Scientist: The target is the RNA polymerase delta factor from Syntrophomonadaceae: MVEKKSEADWAIQILQEKKQPLFCWDLVEEILKRMKREVNTRNMASVYTQLNLDNRLYHVKDGYWDIKIR

The starting binder is a nanobody, numbered sequentially rather than by an antibody scheme: QVQLVESGGGLVQAGGSLRLSCAASGNLLDDYIMGWYRQTPGSQRELVATIVKEDDFDAGNTNYVDSVKGRFTISGDNAKNTVYLQMSSLKPEDTAVYYCNLPQKDPSTGKWKMYWGQGTQVTVSS

How does it sit?

Colleague: Every structure and binding effect here is predicted by computation, not measured. The nanobody lies across a mostly helical surface. From CDR3, Pro103, Trp112 and Met114 gather around target Trp25, while Lys105 forms a salt bridge with target Glu29. Ile33 of CDR1 rests on target Trp25, Thr41, Met44 and Ala45, and Glu54 of CDR2 pairs with target Arg42. The framework contributes too: Tyr37 and Leu47 meet target Tyr48, and Gln44 hydrogen-bonds to target His59.

Scientist: What does T50I with W112F do?

Colleague: That mutant is predicted to weaken binding. In CDR2, Ile50 presses on target Ala45, which threonine only grazes. Phe112 keeps tryptophan's packing but lacks the ring NH that hydrogen-bonds to target Glu29. Framework contacts with target His59 and Arg42 also slip. Neither mutation can be blamed individually, and the starting design remains the current lead.

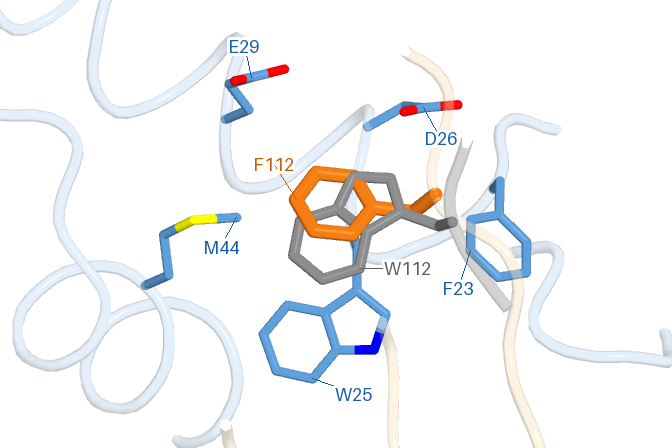
W112F near target Phe23, Trp25, Glu29 and Met44, with the old side chain gray, the new one orange and target residues blue. These views use one predicted model apiece and draw its polar contacts as dashes; the description keeps to bonds found in a majority of the models.

Scientist: And Y32N with T50Y?

Colleague: Predicted affinity decreases. Position 32 in CDR1 only brushes target Thr41 either way. Tyr50 gains hydrogen bonds to target Ala45 and Thr49 and packs against Tyr48, so the contacts don't explain the loss. The ring may be too bulky for that spot.

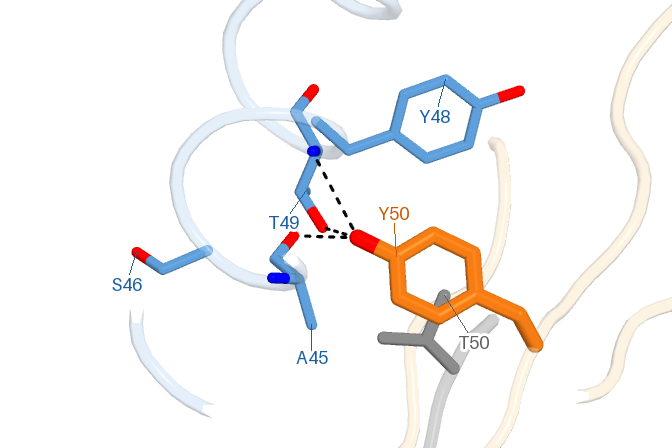
T50Y beside target Ala45, Tyr48 and Thr49.

Scientist: What about Y32L alone?

Colleague: It is predicted to be neutral. Leucine skims target Thr41 just as tyrosine does, suggesting this position needs no aromatic ring. The current lead stays.

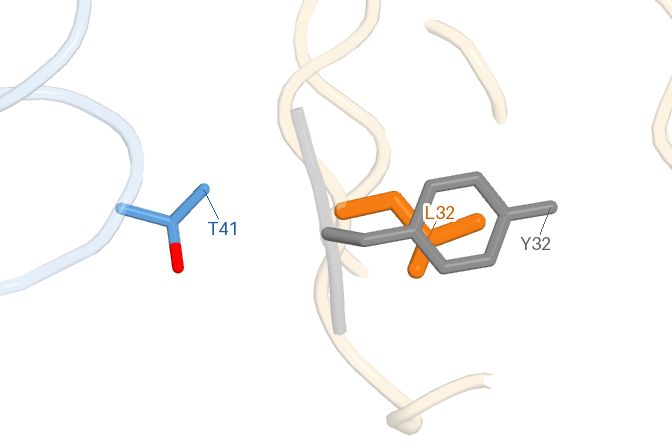
Y32L beside target Thr41.

Scientist: How does P103V fare?

Colleague: It is predicted to strengthen binding, and this mutant becomes the current lead. Both residues pack on target Trp25. Valine may fit the indole better or relax CDR3 by removing proline's backbone constraint. The contacts don't settle it, since some are actually lost, including binder Met114's with target Trp25.

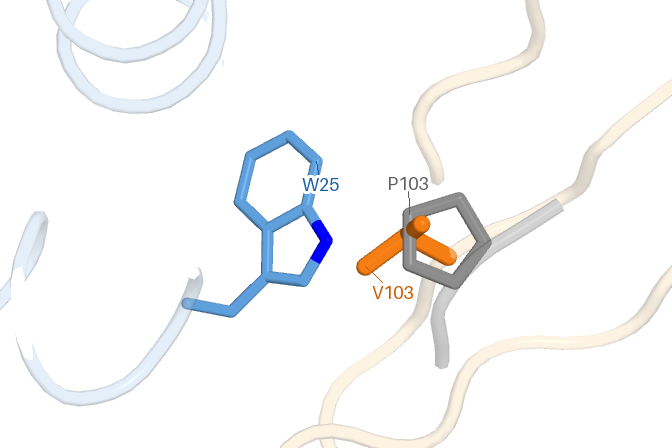
P103V against target Trp25.

Scientist: Suppose we add W112S and M114W.

Colleague: The pair is computed to be strongly unfavorable. In the current lead, Trp112 covers target Trp25 and Met44 and bonds to Glu29, while Met114 touches target Phe23. The mutant has no reliable pose. Serine plausibly leaves a gap that a tryptophan further along cannot fill.

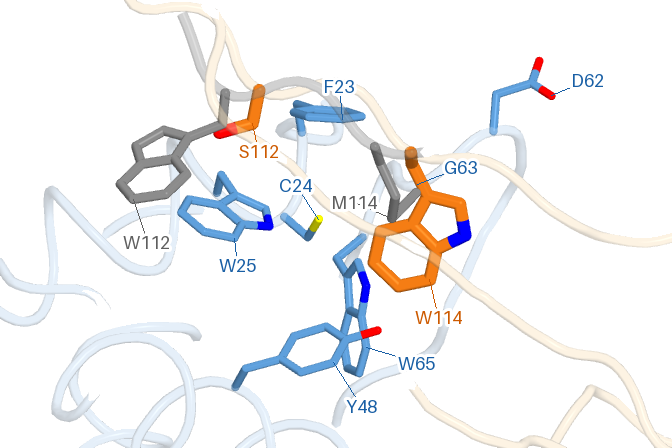
W112S and M114W with target Phe23, Trp25, Tyr48 and Asp62.

Scientist: What happens with L29A?

Colleague: Predicted affinity is essentially unchanged. Neither leucine nor alanine at this CDR1 position keeps steady contact with the target. The current lead retains leucine.

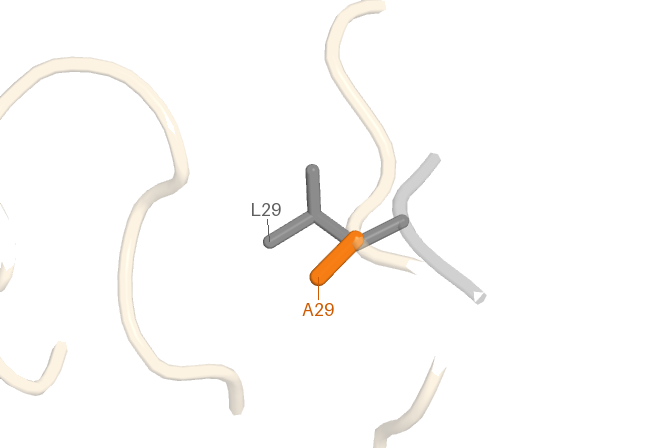
L29A, with no target residue close enough to show.

Scientist: And E54Q together with W112H?

Colleague: This mutant is predicted to impair binding. Neutral Gln54 still touches target Thr41 but loses glutamate's hydrogen bond to that backbone and its salt bridge with target Arg42. The smaller His112 stays on target Trp25 and Met44 without bonding to Glu29. Either change could be responsible.

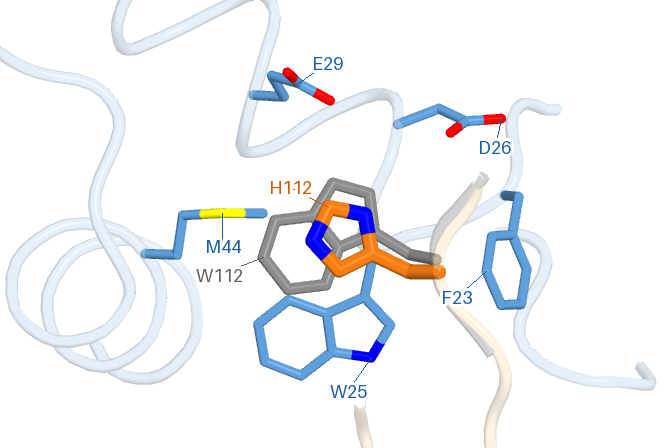
W112H near target Trp25, Glu29 and Met44.

Scientist: How about V103R with K105M?

Colleague: Predicted affinity decreases sharply, and no trustworthy pose emerges. A long, charged arginine replaces the valine on target Trp25, and methionine cannot reproduce lysine's salt bridge with target Glu29. Both look like chemical mismatches, though their effects aren't separated.

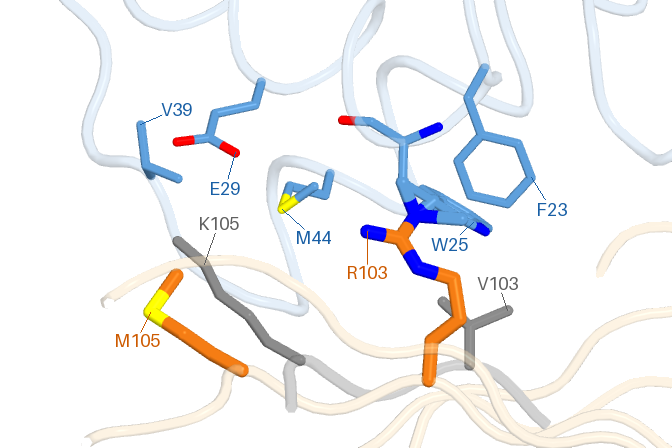
V103R and K105M near target Trp25, Glu29 and Met44.

Scientist: What comes of I33F with W112K?

Colleague: They are predicted to be severely deleterious, again leaving the pose uncertain. Ile33 and Trp112 both lean on target Trp25 in the current lead. Phenylalanine might crowd that patch, while lysine offers a charged, flexible chain in place of a flat ring.

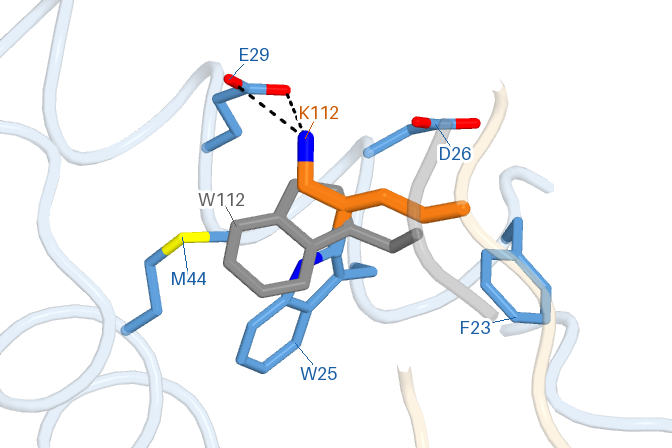
W112K near target Trp25, Glu29 and Met44.

Scientist: And V52A with M114Q?

Colleague: This mutant is predicted to improve binding greatly, and becomes the current lead. In CDR2, Ala52 keeps valine's contact with target Thr41 but not Arg42, while Gln114 takes over methionine's place on target Phe23. The backbone of binder Lys53 now hydrogen-bonds to target Thr41, and binder Glu54 reaches target Asn40 while giving up its salt bridge. Binder Trp112 also regains packing on target Glu29. Alanine may let CDR2 settle closer, but the credit belongs to the pair.

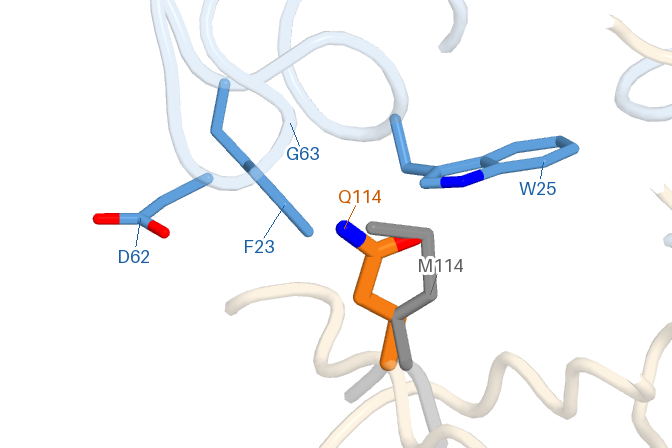
M114Q beside target Phe23, Trp25 and Asp62.

Scientist: What do D31T and A52H do from there?

Colleague: They are predicted to weaken binding markedly. Position 31 in CDR1 stays at the fringe of target Thr41. His52 reaches beyond Thr41 to target Trp25 and Met44, and the pose shifts. Binder Ile33 loses its hold on target Thr41, Met44 and Ala45. The larger side chain seems to displace it, and a new salt bridge from binder Arg45 to target Asp62 doesn't compensate.

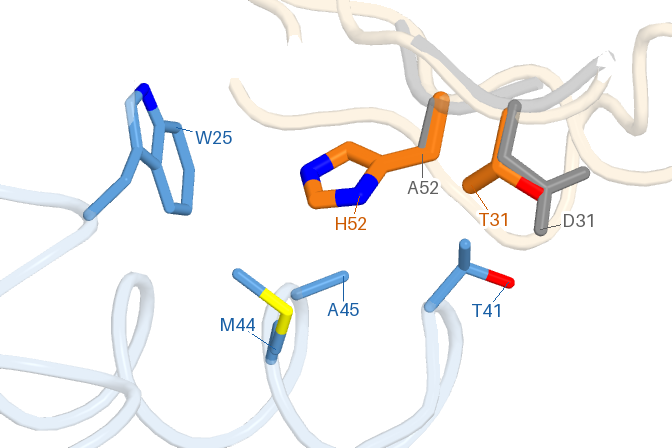
A52H and D31T near target Trp25, Thr41, Met44 and Ala45, with the old binder laid onto the new pose.

Scientist: What about W112F by itself?

Colleague: On the current lead it is predicted to be neutral, so tryptophan stays. Phenylalanine preserves packing on target Trp25, Glu29 and Met44 but drops the hydrogen bonds to Asp26 and Glu29. Others appear, from binder Thr50 to target Thr49 and binder Gln114 to target Trp25. Aromatic coverage may matter more here than the ring NH.

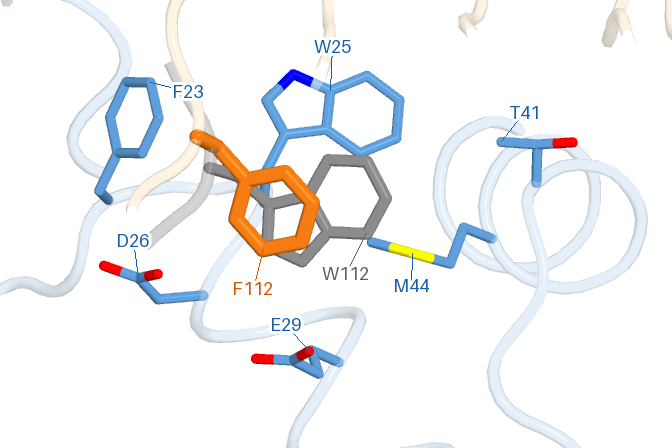
W112F among target Trp25, Asp26, Glu29 and Met44.

Scientist: And V103L?

Colleague: Predicted affinity barely moves, and valine is kept. Leucine also rests on target Trp25, so either branched hydrocarbon seems to serve. Binder Glu54 recovers its salt bridge with target Arg42, with no evident benefit.

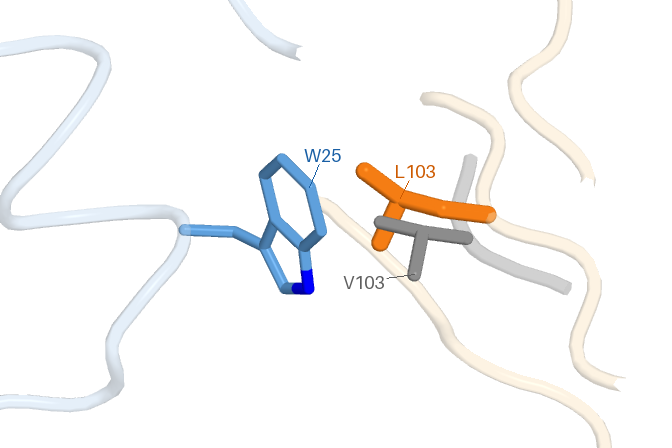
V103L against target Trp25.

Scientist: How does L29A with T50N turn out?

Colleague: It is computed to be favorable, and both mutations enter the current lead. Ala29 remains clear of the target. Where threonine makes only glancing contact, Asn50 hydrogen-bonds to target Thr49 and the backbone of Ala45. Binder Ala52 also meets target Arg42, and binder Gln114 bonds to target Trp25. Since L29A alone is predicted to be neutral on an earlier lead, asparagine is the likelier cause. Its compact amide may supply polar contacts without tyrosine's bulk.

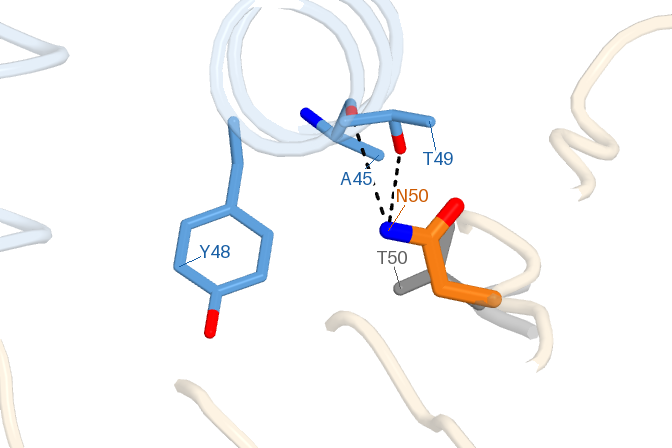
T50N beside target Ala45, Tyr48 and Thr49.

Scientist: What does K53Q change?

Colleague: It is predicted to be neutral, and lysine stays. This CDR2 residue bonds to target Thr41 through its own backbone, which glutamine does equally well.

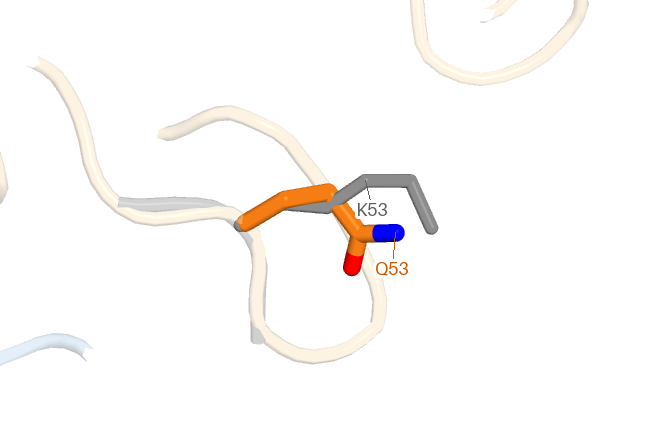
K53Q, with no target residue near enough to draw.

Scientist: And I33T?

Colleague: That mutation is predicted to be deleterious. Isoleucine spans target Trp25, Thr41, Met44 and Ala45, whereas threonine only grazes Thr41 and Ala45. Binder Lys53 also loses its backbone bond to target Thr41. The shorter, more polar side chain probably underfills this largely nonpolar patch.

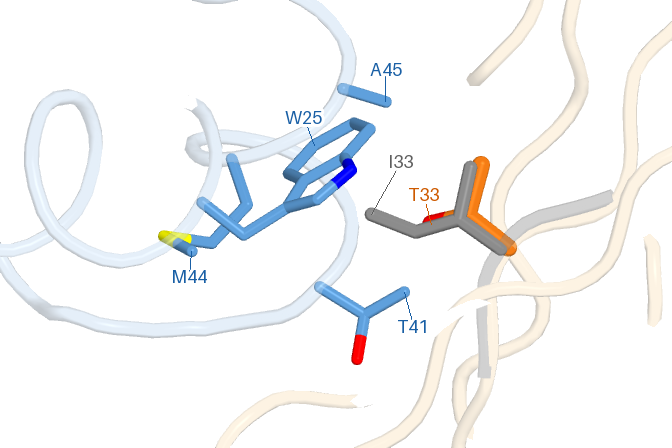
I33T facing target Trp25, Thr41, Met44 and Ala45.

Scientist: What about I33F with V103I?

Colleague: Predicted affinity decreases steeply. Ile103 stays on target Trp25, but Phe33 keeps only target Thr41 and Met44, losing Trp25 and Ala45. Binder Tyr37's hydrogen bond to target Tyr48 goes too. Because position 103 tolerates leucine, I suspect the rigid ring at 33, though it isn't tested alone.

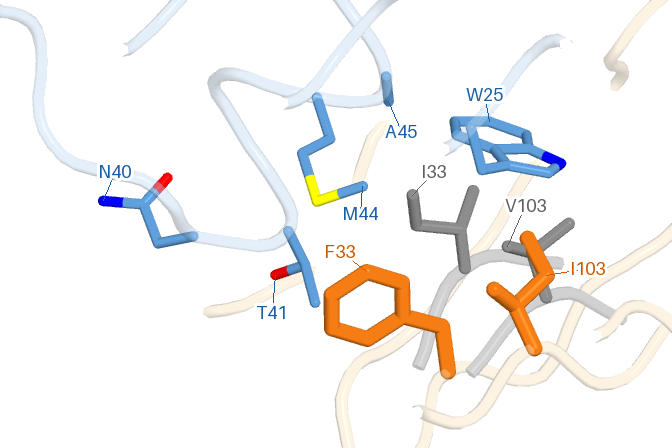
I33F and V103I near target Trp25, Thr41, Met44 and Ala45.

Scientist: And D31S with K53R?

Colleague: The pair is predicted to be neutral and isn't carried forward. Ser31, like aspartate, hardly reaches target Thr41, and Arg53 keeps the backbone bond to it. Neither side chain appears to do much at the interface.

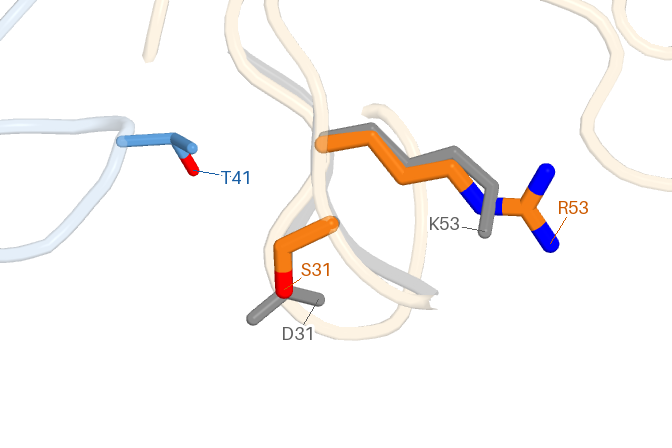
D31S and K53R near target Thr41.

Scientist: Which design comes out best overall?

Colleague: The one carrying L29A, T50N, V52A, P103V and M114Q. Its interface is modelled with confidence, and it is predicted to bind far more strongly than the starting design.

Its sequence is: QVQLVESGGGLVQAGGSLRLSCAASGNLADDYIMGWYRQTPGSQRELVANIAKEDDFDAGNTNYVDSVKGRFTISGDNAKNTVYLQMSSLKPEDTAVYYCNLVQKDPSTGKWKQYWGQGTQVTVSS

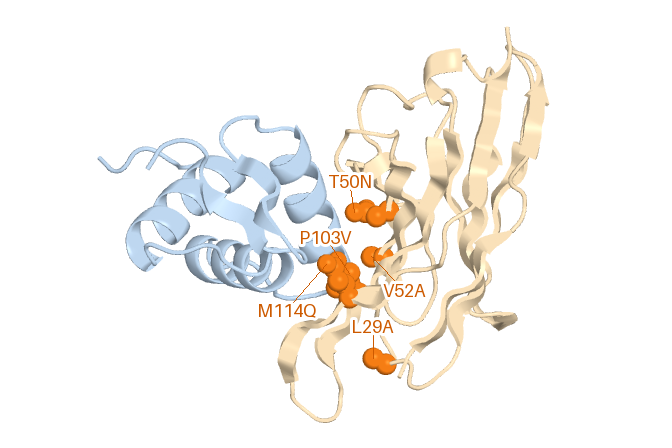
The final complex, with the target pale blue, the binder pale orange and side chains that differ from the start as orange spheres.

Scientist: So what does this target want from a binder?

Colleague: The predictions favor close nonpolar packing around target Trp25 and Met44: isoleucine at binder position 33, valine or leucine at 103, and tryptophan or phenylalanine at 112. Beside these, Lys105 pairs with target Glu29, and Gln114 touches target Phe23 while bonding to Trp25.

Along the target helix from Thr41 to Thr49, they favor compact residues: asparagine at binder position 50 for hydrogen bonds and alanine at 52, although each arrives with another mutation. Binder Lys53 contributes its backbone, and Glu54 bonds to the target backbone with no apparent need for a salt bridge. Framework Tyr37 and Leu47 cover target Tyr48, but alternatives there are untested. Binder positions 29, 31, 32 and 53 accept some substitutions with little predicted effect.

The predictions argue against threonine at binder position 33. With less certainty, since these come from paired mutations, they also disfavor rings at 33, 50 or 52, isoleucine at 50, arginine at 103 with loss of Lys105, and small or polar replacements at 112. Extra contacts alone are a poor guide, especially when a bulky side chain gains them at the expense of the packing around binder Ile33.